# Designing a minibinder for an NlpC/P60 domain-containing protein

The target is an NlpC/P60 domain-containing protein from Rhodothermales.

Target sequence: MLHRRLFPAVLPAALLLLATGCGTTRPALDGIPAGTPPADVAALQAEVDRWLGTPHRLGGLDHRGVDCSGFVFRVYQAVYGLDLPRVTEAQVRVGAEVPPHALQPGDLVFFRLSRKSRHVGIYLHDGAFAHASSSRGVMISRLDEPYWQRRYWTARRLLPAAPAPLASDDPPPPTRRSGW

Starting binder sequence: MKMTVFDIEFKNGEEVEVSLKEAIEILKKYDSKELDSIVMSVFDGDSWEPMMDEEINGKNIQSIIKQLEELLKQ

Predicted complex (target, then binder):
Amino acid sequence: MLHRRLFPAVLPAALLLLATGCGTTRPALDGIPAGTPPADVAALQAEVDRWLGTPHRLGGLDHRGVDCSGFVFRVYQAVYGLDLPRVTEAQVRVGAEVPPHALQPGDLVFFRLSRKSRHVGIYLHDGAFAHASSSRGVMISRLDEPYWQRRYWTARRLLPAAPAPLASDDPPPPTRRSGW
Amino acid sequence: MKMTVFDIEFKNGEEVEVSLKEAIEILKKYDSKELDSIVMSVFDGDSWEPMMDEEINGKNIQSIIKQLEELLKQ
Repeated sequence: MLHRRLFPAVLPAALLLLATGCGTTRPALDGIPAGTPPADVAALQAEVDRWLGTPHRLGGLDHRGVDCSGFVFRVYQAVYGLDLPRVTEAQVRVGAEVPPHALQPGDLVFFRLSRKSRHVGIYLHDGAFAHASSSRGVMISRLDEPYWQRRYWTARRLLPAAPAPLASDDPPPPTRRSGW
Repeated sequence: MKMTVFDIEFKNGEEVEVSLKEAIEILKKYDSKELDSIVMSVFDGDSWEPMMDEEINGKNIQSIIKQLEELLKQ
């Protein structure tokens, strides 16, 4: 009479999810950037939503048409009051570099579409990013799609320097230009 | 006309950068299963900007060819 059914204390499925979570421990809810208030995250999502479906236009900056760098320029201006550089090649040089596993809402994500063309979007959560697709206009895409995985270049965070450490684990990342 | 190039990536990871006419020729020559994507880039005086980026598949390759042929008429 020793059945594994007498071990339904074999953890609820939620505990099994935690136990198997070495690579999947985190729901996207923990993706909120350090120093970014929750209201700014909601404001980011609301601003992105207002742009969804806007057609692509080279050099565009409004809801009649926008390009990739123009879209992130406008969103950053509206949500954060920050004036990004207007073109992608300058945008990739501002802020601090962020590794893909540490992406947070508001981080800029950059891609190499070709030898010549670069692309930029804004990370949201759960591997999703918003961007002005040259073929489809403003849309949400996923970093784990093979198309975007192969073209991924780097990410940038335009957060202010962290506060002076009270009980520091690590110093804030240095601001550096993308000078490769 | 502004400088324009097309980058075609093959499923095997090779990439070629070609003219509009050459892009049309490649799209007509190869089976869509051998092709991954096409990117049209235009130089705006300061930088190269994408004007088209499409994944290529059997469902859309003829539409892409038609779009490029319309560009050739301009």

All structures and outcomes here are computed, so each verdict reflects a predicted interface rather than a measured affinity.

## Glu9→Arg/Glu17→Leu/Met51→Leu

In the starting binder, our first reference, Glu9 and Glu17 form salt bridges with the target's Arg151 and Lys116, while Met51 rests against its Leu58. What follows from replacing all three?

The variant scores far below the reference, with no reliable binding pose. Losing acidic partners and bringing arginine toward arginine could explain this, though no replacement is isolated.

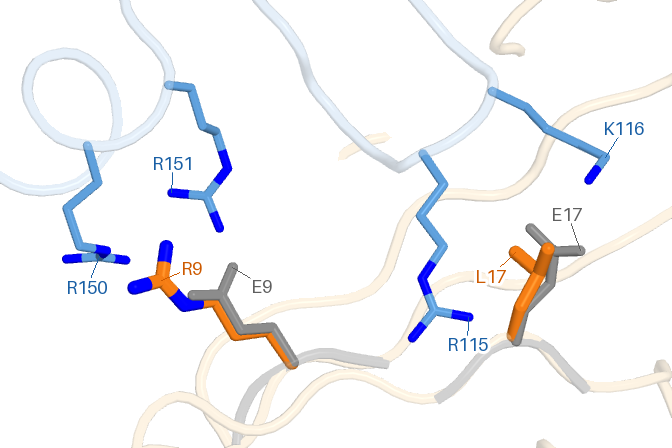
Glu17→Leu and Glu9→Arg overlaid on the reference pose near target Lys116 and Arg151, with old side chains gray, new ones orange and target residues blue. Each close-up shows one of several predicted models, with close polar atoms joined by dashes; the description keeps to bonds found in a majority of the models.

## Pro50→Tyr

The binder's Pro50 lies against the target's Leu113 and Ser117. How does tyrosine fare here?

Predicted affinity decreases sharply, and the binder cannot be placed with confidence. The aromatic ring is probably too large for the space.

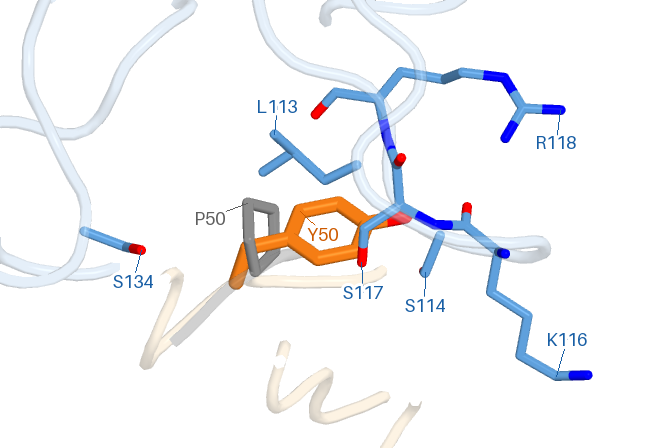
Pro50→Tyr overlaid on the reference pose near target Leu113 and Ser117.

## Glu17→Asp/Glu49→Gln/Pro50→Met

Glu17 pairs with the target's Lys116, Glu49 touches its Leu58 near its Asp67, and Pro50 meets its Leu113 and Ser117. What is their combined replacement predicted to do?

The effect is strongly negative, leaving the pose uncertain. Methionine may crowd position 50, or the shorter aspartate may fall short of the lysine.

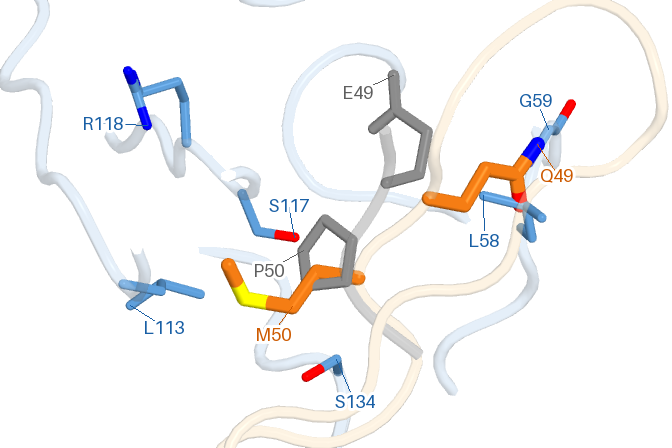
Pro50→Met and Glu49→Gln overlaid on the reference pose near target Leu58, Leu113 and Ser117.

## Asp7→Ser/Glu49→Met/Met51→Ala

Asp7 contacts the target's Ser114. Glu49 and Met51 both touch its Leu58, with Glu49 close to its negatively charged Asp67. How does this variant compare?

It scores above the reference and takes its place. Met49 and Ala51 keep the Leu58 contact, Ser7 only grazes Ser114, and the binder's Glu15 gains contact with Ser114 and a hydrogen bond to the target's Arg115 backbone. Methionine plausibly suits the leucine while removing charge repulsion, but the credit belongs to the set.

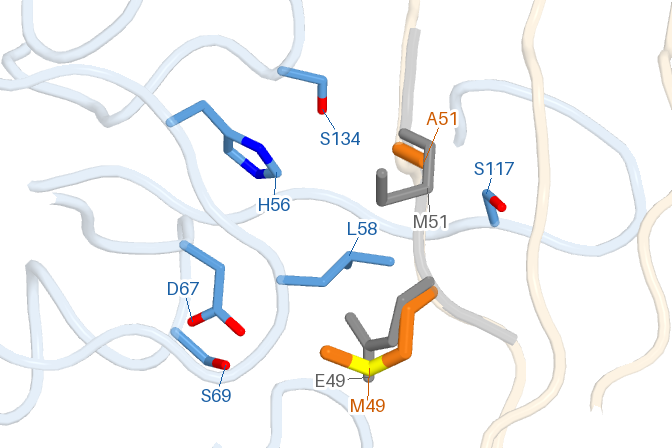
Glu49→Met and Met51→Ala near target Leu58 and Asp67.

## Asp36→Glu/Met49→Glu/Glu54→Ile

Asp36 forms salt bridges with the target's Arg150 and Arg151, Met49 touches its Leu58, and Glu54 bonds with its Ser135 and Arg136. Which way does predicted affinity move?

It decreases greatly. Glu36 keeps the salt bridges and Glu49 still reaches Leu58, but Ile54 merely brushes the target's Tyr147. The pose shifts, costing the binder's Ala51 its Leu58 contact and its Asp53 a backbone hydrogen bond to Ser135. Lost polar bonds and the restored charge at 49 may both contribute.

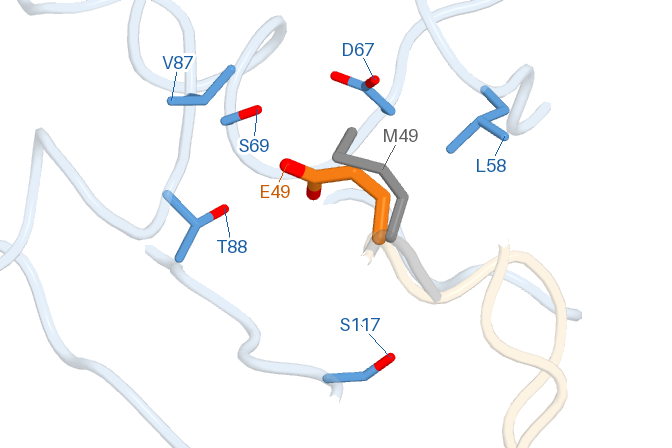
Met49→Glu near target Leu58 and Asp67.

## Ser41→Tyr

The binder's Ser41 hydrogen-bonds to the target's Ser117. What happens with a larger hydroxyl-bearing residue?

The predicted effect is strongly negative, and no dependable pose emerges. Tyrosine carries its hydroxyl much farther out, so it probably loses the bond and crowds the target's loop.

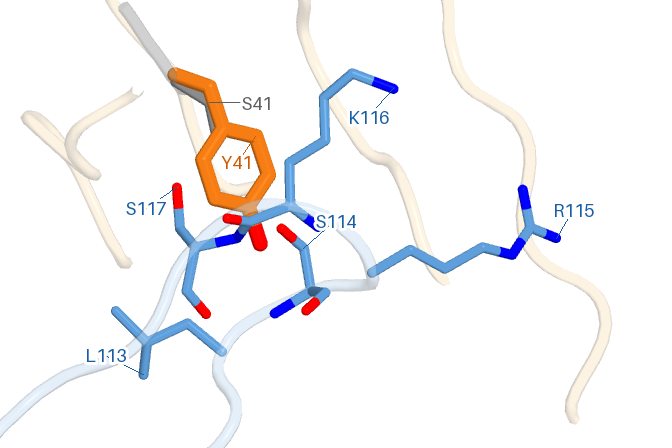
Ser41→Tyr overlaid on the reference pose near target Leu113 through Ser117.

## Val39→Leu/Ser47→Ala/Glu54→Tyr

Val39 sits against the target's Leu113 and Ser114, Ser47 skims its Glu89, and Glu54 bonds with its Ser135 and Arg136. Where does this combination land?

Far below the reference, without a trustworthy pose. Leucine may fit less well than compact valine, and tyrosine gives up the charge at 54, but these effects cannot be separated.

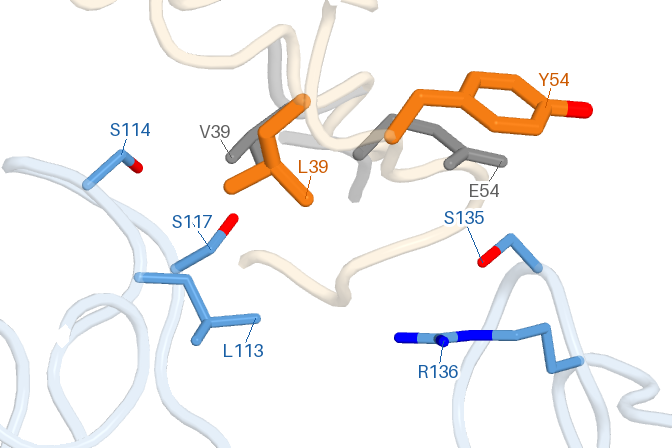
Val39→Leu and Glu54→Tyr near target Leu113, Ser114, Ser135 and Arg136.

## Glu15→Lys/Ala51→Pro/Asp53→Ile

Glu15 lies along the target's Ser114 and Arg115, and Ala51 touches its Leu58. Asp53 meets its Leu113 and hydrogen-bonds with its Ser134, Ser135 and Tyr147. What do these replacements do?

Predicted affinity decreases steeply, and the placement becomes unreliable. Each is a suspect: lysine brings positive charge near an arginine, proline can disrupt a strand, and isoleucine's side chain cannot hydrogen-bond.

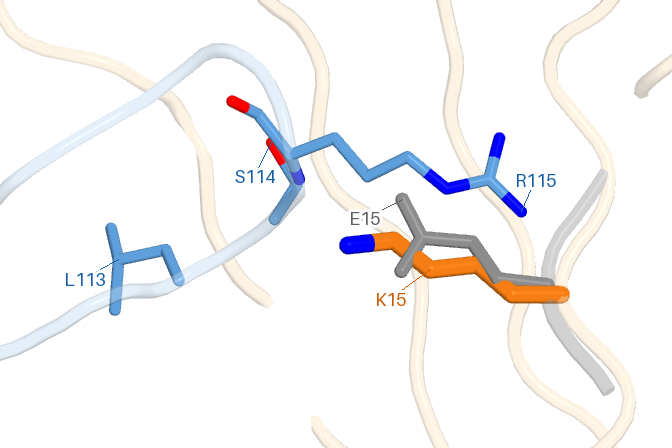
Glu15→Lys overlaid on the reference pose near target Ser114 and Arg115.

## Ser37→Asp

The binder's Ser37 hydrogen-bonds to the target's Arg151. How does an acidic side chain compare?

The variant scores far below the reference. Asp37 does form a salt bridge with Arg151, while the binder's Ala51 loses contact with the target's Leu58. The contacts do not fully explain the drop, though another charge beside the binder's Asp36 and Glu9 may be costly.

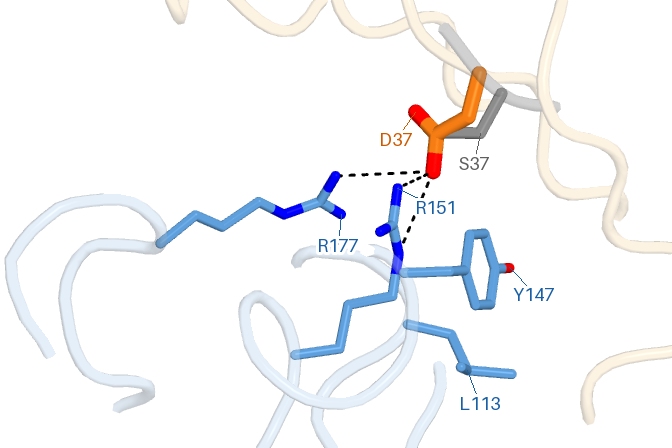
Ser37→Asp near target Tyr147 and Arg151.

## Glu55→Thr

The binder's Glu55 leans on the target's Tyr147. What does threonine change?

The predicted effect is negative. Thr55 hardly reaches the ring, and although the binder's Glu9 gains a salt bridge with the target's Arg150, this does not compensate. Glutamate's length probably matters here.

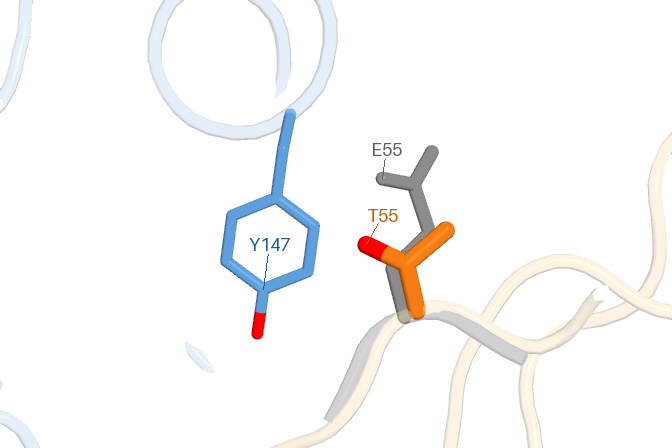
Glu55→Thr beside target Tyr147.

## Asp36→Phe

The binder's Asp36 forms salt bridges with the target's Arg150 and Arg151. What comes of exchanging its charge for an aromatic ring?

Predicted affinity increases, and this variant becomes the reference. Phe36 nestles against the target's Tyr147 and both arginines. The binder's Glu9 adds a salt bridge to Arg150, and its Phe10 a backbone hydrogen bond to the same residue. Aromatic rings pack well against tyrosine and arginine, so the likely gain is better surface coverage, with Glu9 supplying the countercharge.

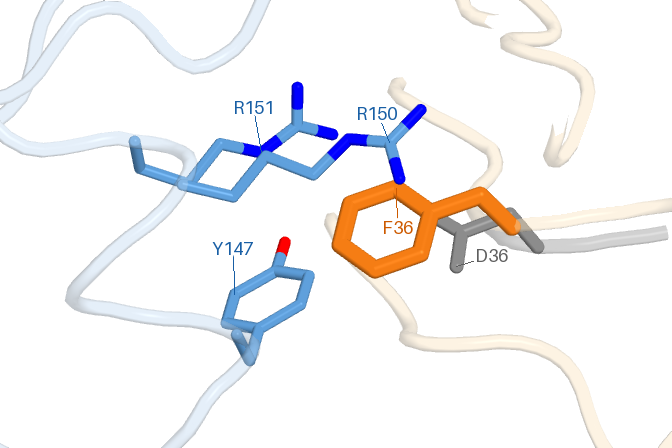
Asp36→Phe near target Tyr147, Arg150 and Arg151.

## Val39→Glu/Ala51→His/Asp53→Gln

Val39 contacts the target's Leu113 and Ser114, Ala51 now only brushes its Leu58 and Ser134, and Asp53 bonds with its Ser134, Ser135 and Tyr147. How do larger polar residues fare?

They score far below the reference and yield no convincing pose. Charge against Leu113 may be unfavorable, and glutamine may disturb aspartate's hydrogen-bond geometry; neither is tested alone.

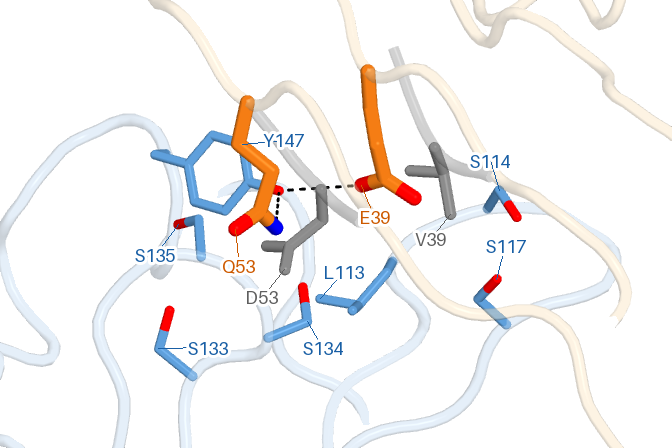
Asp53→Gln and Val39→Glu near target Leu113, Ser134, Ser135 and Tyr147.

## Pro50→Thr

The binder's Pro50 still rests on the target's Leu113 and Ser117. What is the effect of threonine?

Predicted affinity is essentially unchanged, so the reference keeps proline. Thr50 preserves both contacts and adds a hydrogen bond to Ser117. Compared with tyrosine, this suggests that compact size matters more than proline's ring.

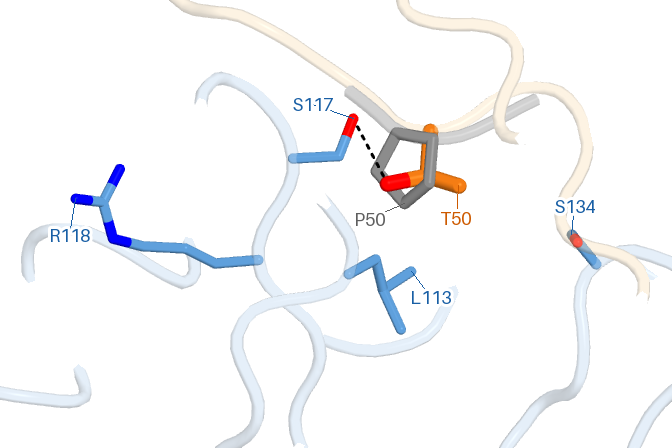
Pro50→Thr near target Leu113 and Ser117.

## Ser7→Gly/Glu9→Arg/Val39→Leu

Ser7 lightly touches the target's Ser114, Glu9 pairs with its Arg150 and Arg151, and Val39 meets its Leu113 and Ser114. What is predicted for this set?

A large negative effect, with no well-defined pose. Charge reversal facing the arginines is a likely cause, although glycine may loosen the strand and leucine may crowd the interface.

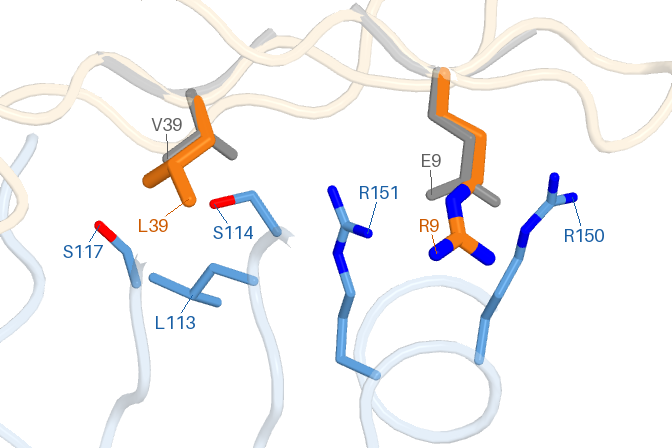
Val39→Leu and Glu9→Arg overlaid on the reference pose near target Leu113, Ser114, Arg150 and Arg151.

## Asp44→Asn/Asp46→Glu/Gln67→Lys

The binder's Asp44 and Asp46 lie in a loop and its Gln67 in a helix, none in lasting contact with the target. How does this variant score?

Above the reference, so all three replacements are carried forward. The new residues make no consistent target contact either, leaving the gain unexplained by contacts. An effect on the binder's fold or overall charge is possible.

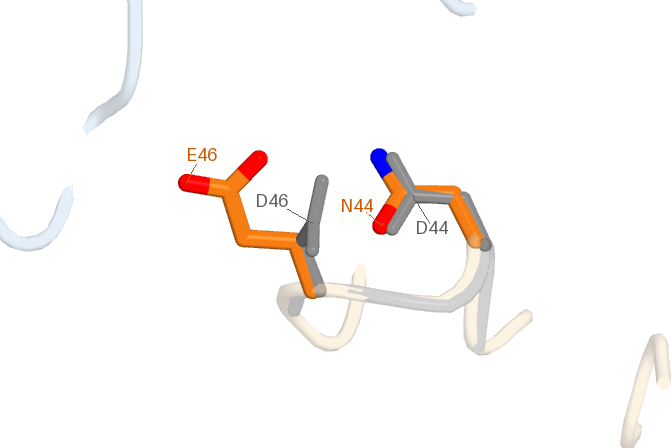
Asp44→Asn and Asp46→Glu, with no target residue near enough to be drawn.

## Phe36→Gln/Pro50→Leu/Ala51→Thr

Phe36 covers the target's Tyr147, Arg150 and Arg151, Pro50 meets its Leu113 and Ser117, and Ala51 grazes its Leu58 and Ser134. What follows from these replacements?

Predicted affinity decreases markedly, and the pose is unresolved. Losing the aromatic ring and enlarging position 50 are both plausible causes.

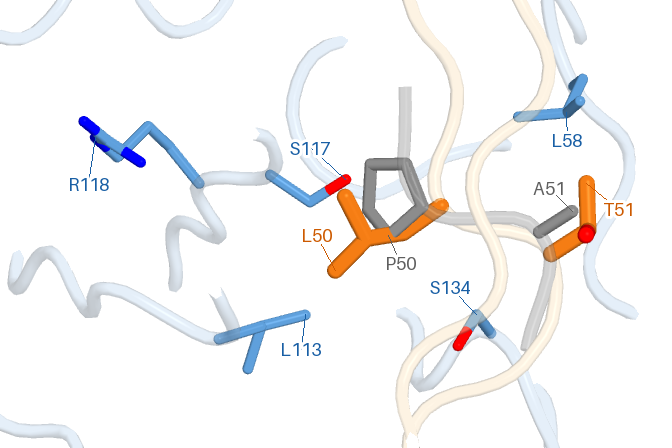
Pro50→Leu and Ala51→Thr overlaid on the reference pose near target Leu58, Leu113 and Ser117.

## Ser41→Tyr/Pro50→Leu/Glu55→Phe

Ser41 and Pro50 both contact the target's Ser117, Pro50 also touches its Leu113, and Glu55 lies against its Tyr147. How does added bulk at all three compare?

The variant scores far below the reference and has no credible pose. Ser41→Tyr was very damaging alone and may suffice here, so little can be concluded about the other two.

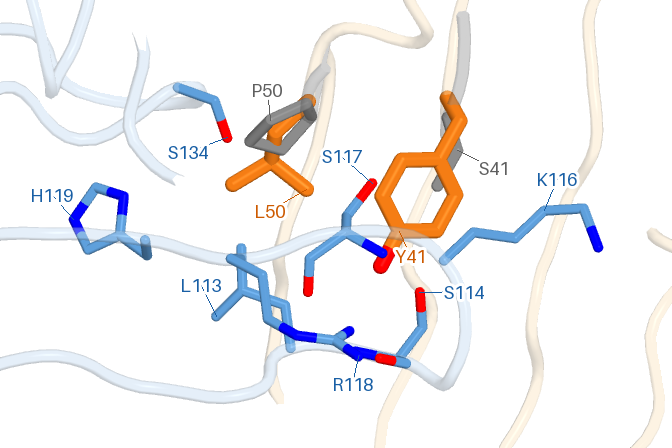
Pro50→Leu and Ser41→Tyr overlaid on the reference pose near target Leu113 and Ser117.

## What the target wants from a binder

The best design carries Asp7→Ser/Asp36→Phe/Asp44→Asn/Asp46→Glu/Glu49→Met/Met51→Ala/Gln67→Lys. It scores far above the starting binder, with a confidently predicted interface.

Final binder sequence: MKMTVFSIEFKNGEEVEVSLKEAIEILKKYDSKELFSIVMSVFNGESWMPAMDEEINGKNIQSIIKKLEELLKQ

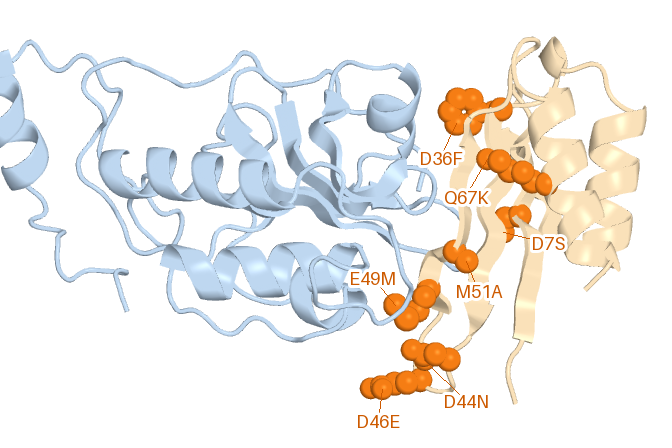
The final complex, with the target pale blue, the binder pale orange and side chains that differ from the start as orange spheres.

Around the target's Tyr147, Arg150 and Arg151, the predictions favor an aromatic ring at binder position 36, serine at 37 and the reach of glutamate at 55, each supported by a single replacement. Glu9 provides the acidic partner.

Along the target's loop from Leu113 to Ser117, they favor compact binder residues: serine at 41, proline or threonine at 50 and, less certainly, valine at 39. The binder's Glu15 and Glu17 engage the target's Arg115 and Lys116, and its Val5 and Trp48 also lie against that lysine.

The remaining preferences rest on combined replacements. The target's Leu58 appears to suit nonpolar partners, here the binder's Met49 and Val42. Its Ser134 and Ser135 appear to suit the hydrogen bonding offered by the binder's Asp53 and Glu54.

The predictions argue against bulk at binder positions 41 and 50, aspartate at 37 and a short side chain at 55. More tentatively, they disfavor positive charge at 9 or 15 and negative charge at 49. A salt bridge is no guarantee of a better prediction: the design improves on giving up those at 36 and declines on adding one at 37.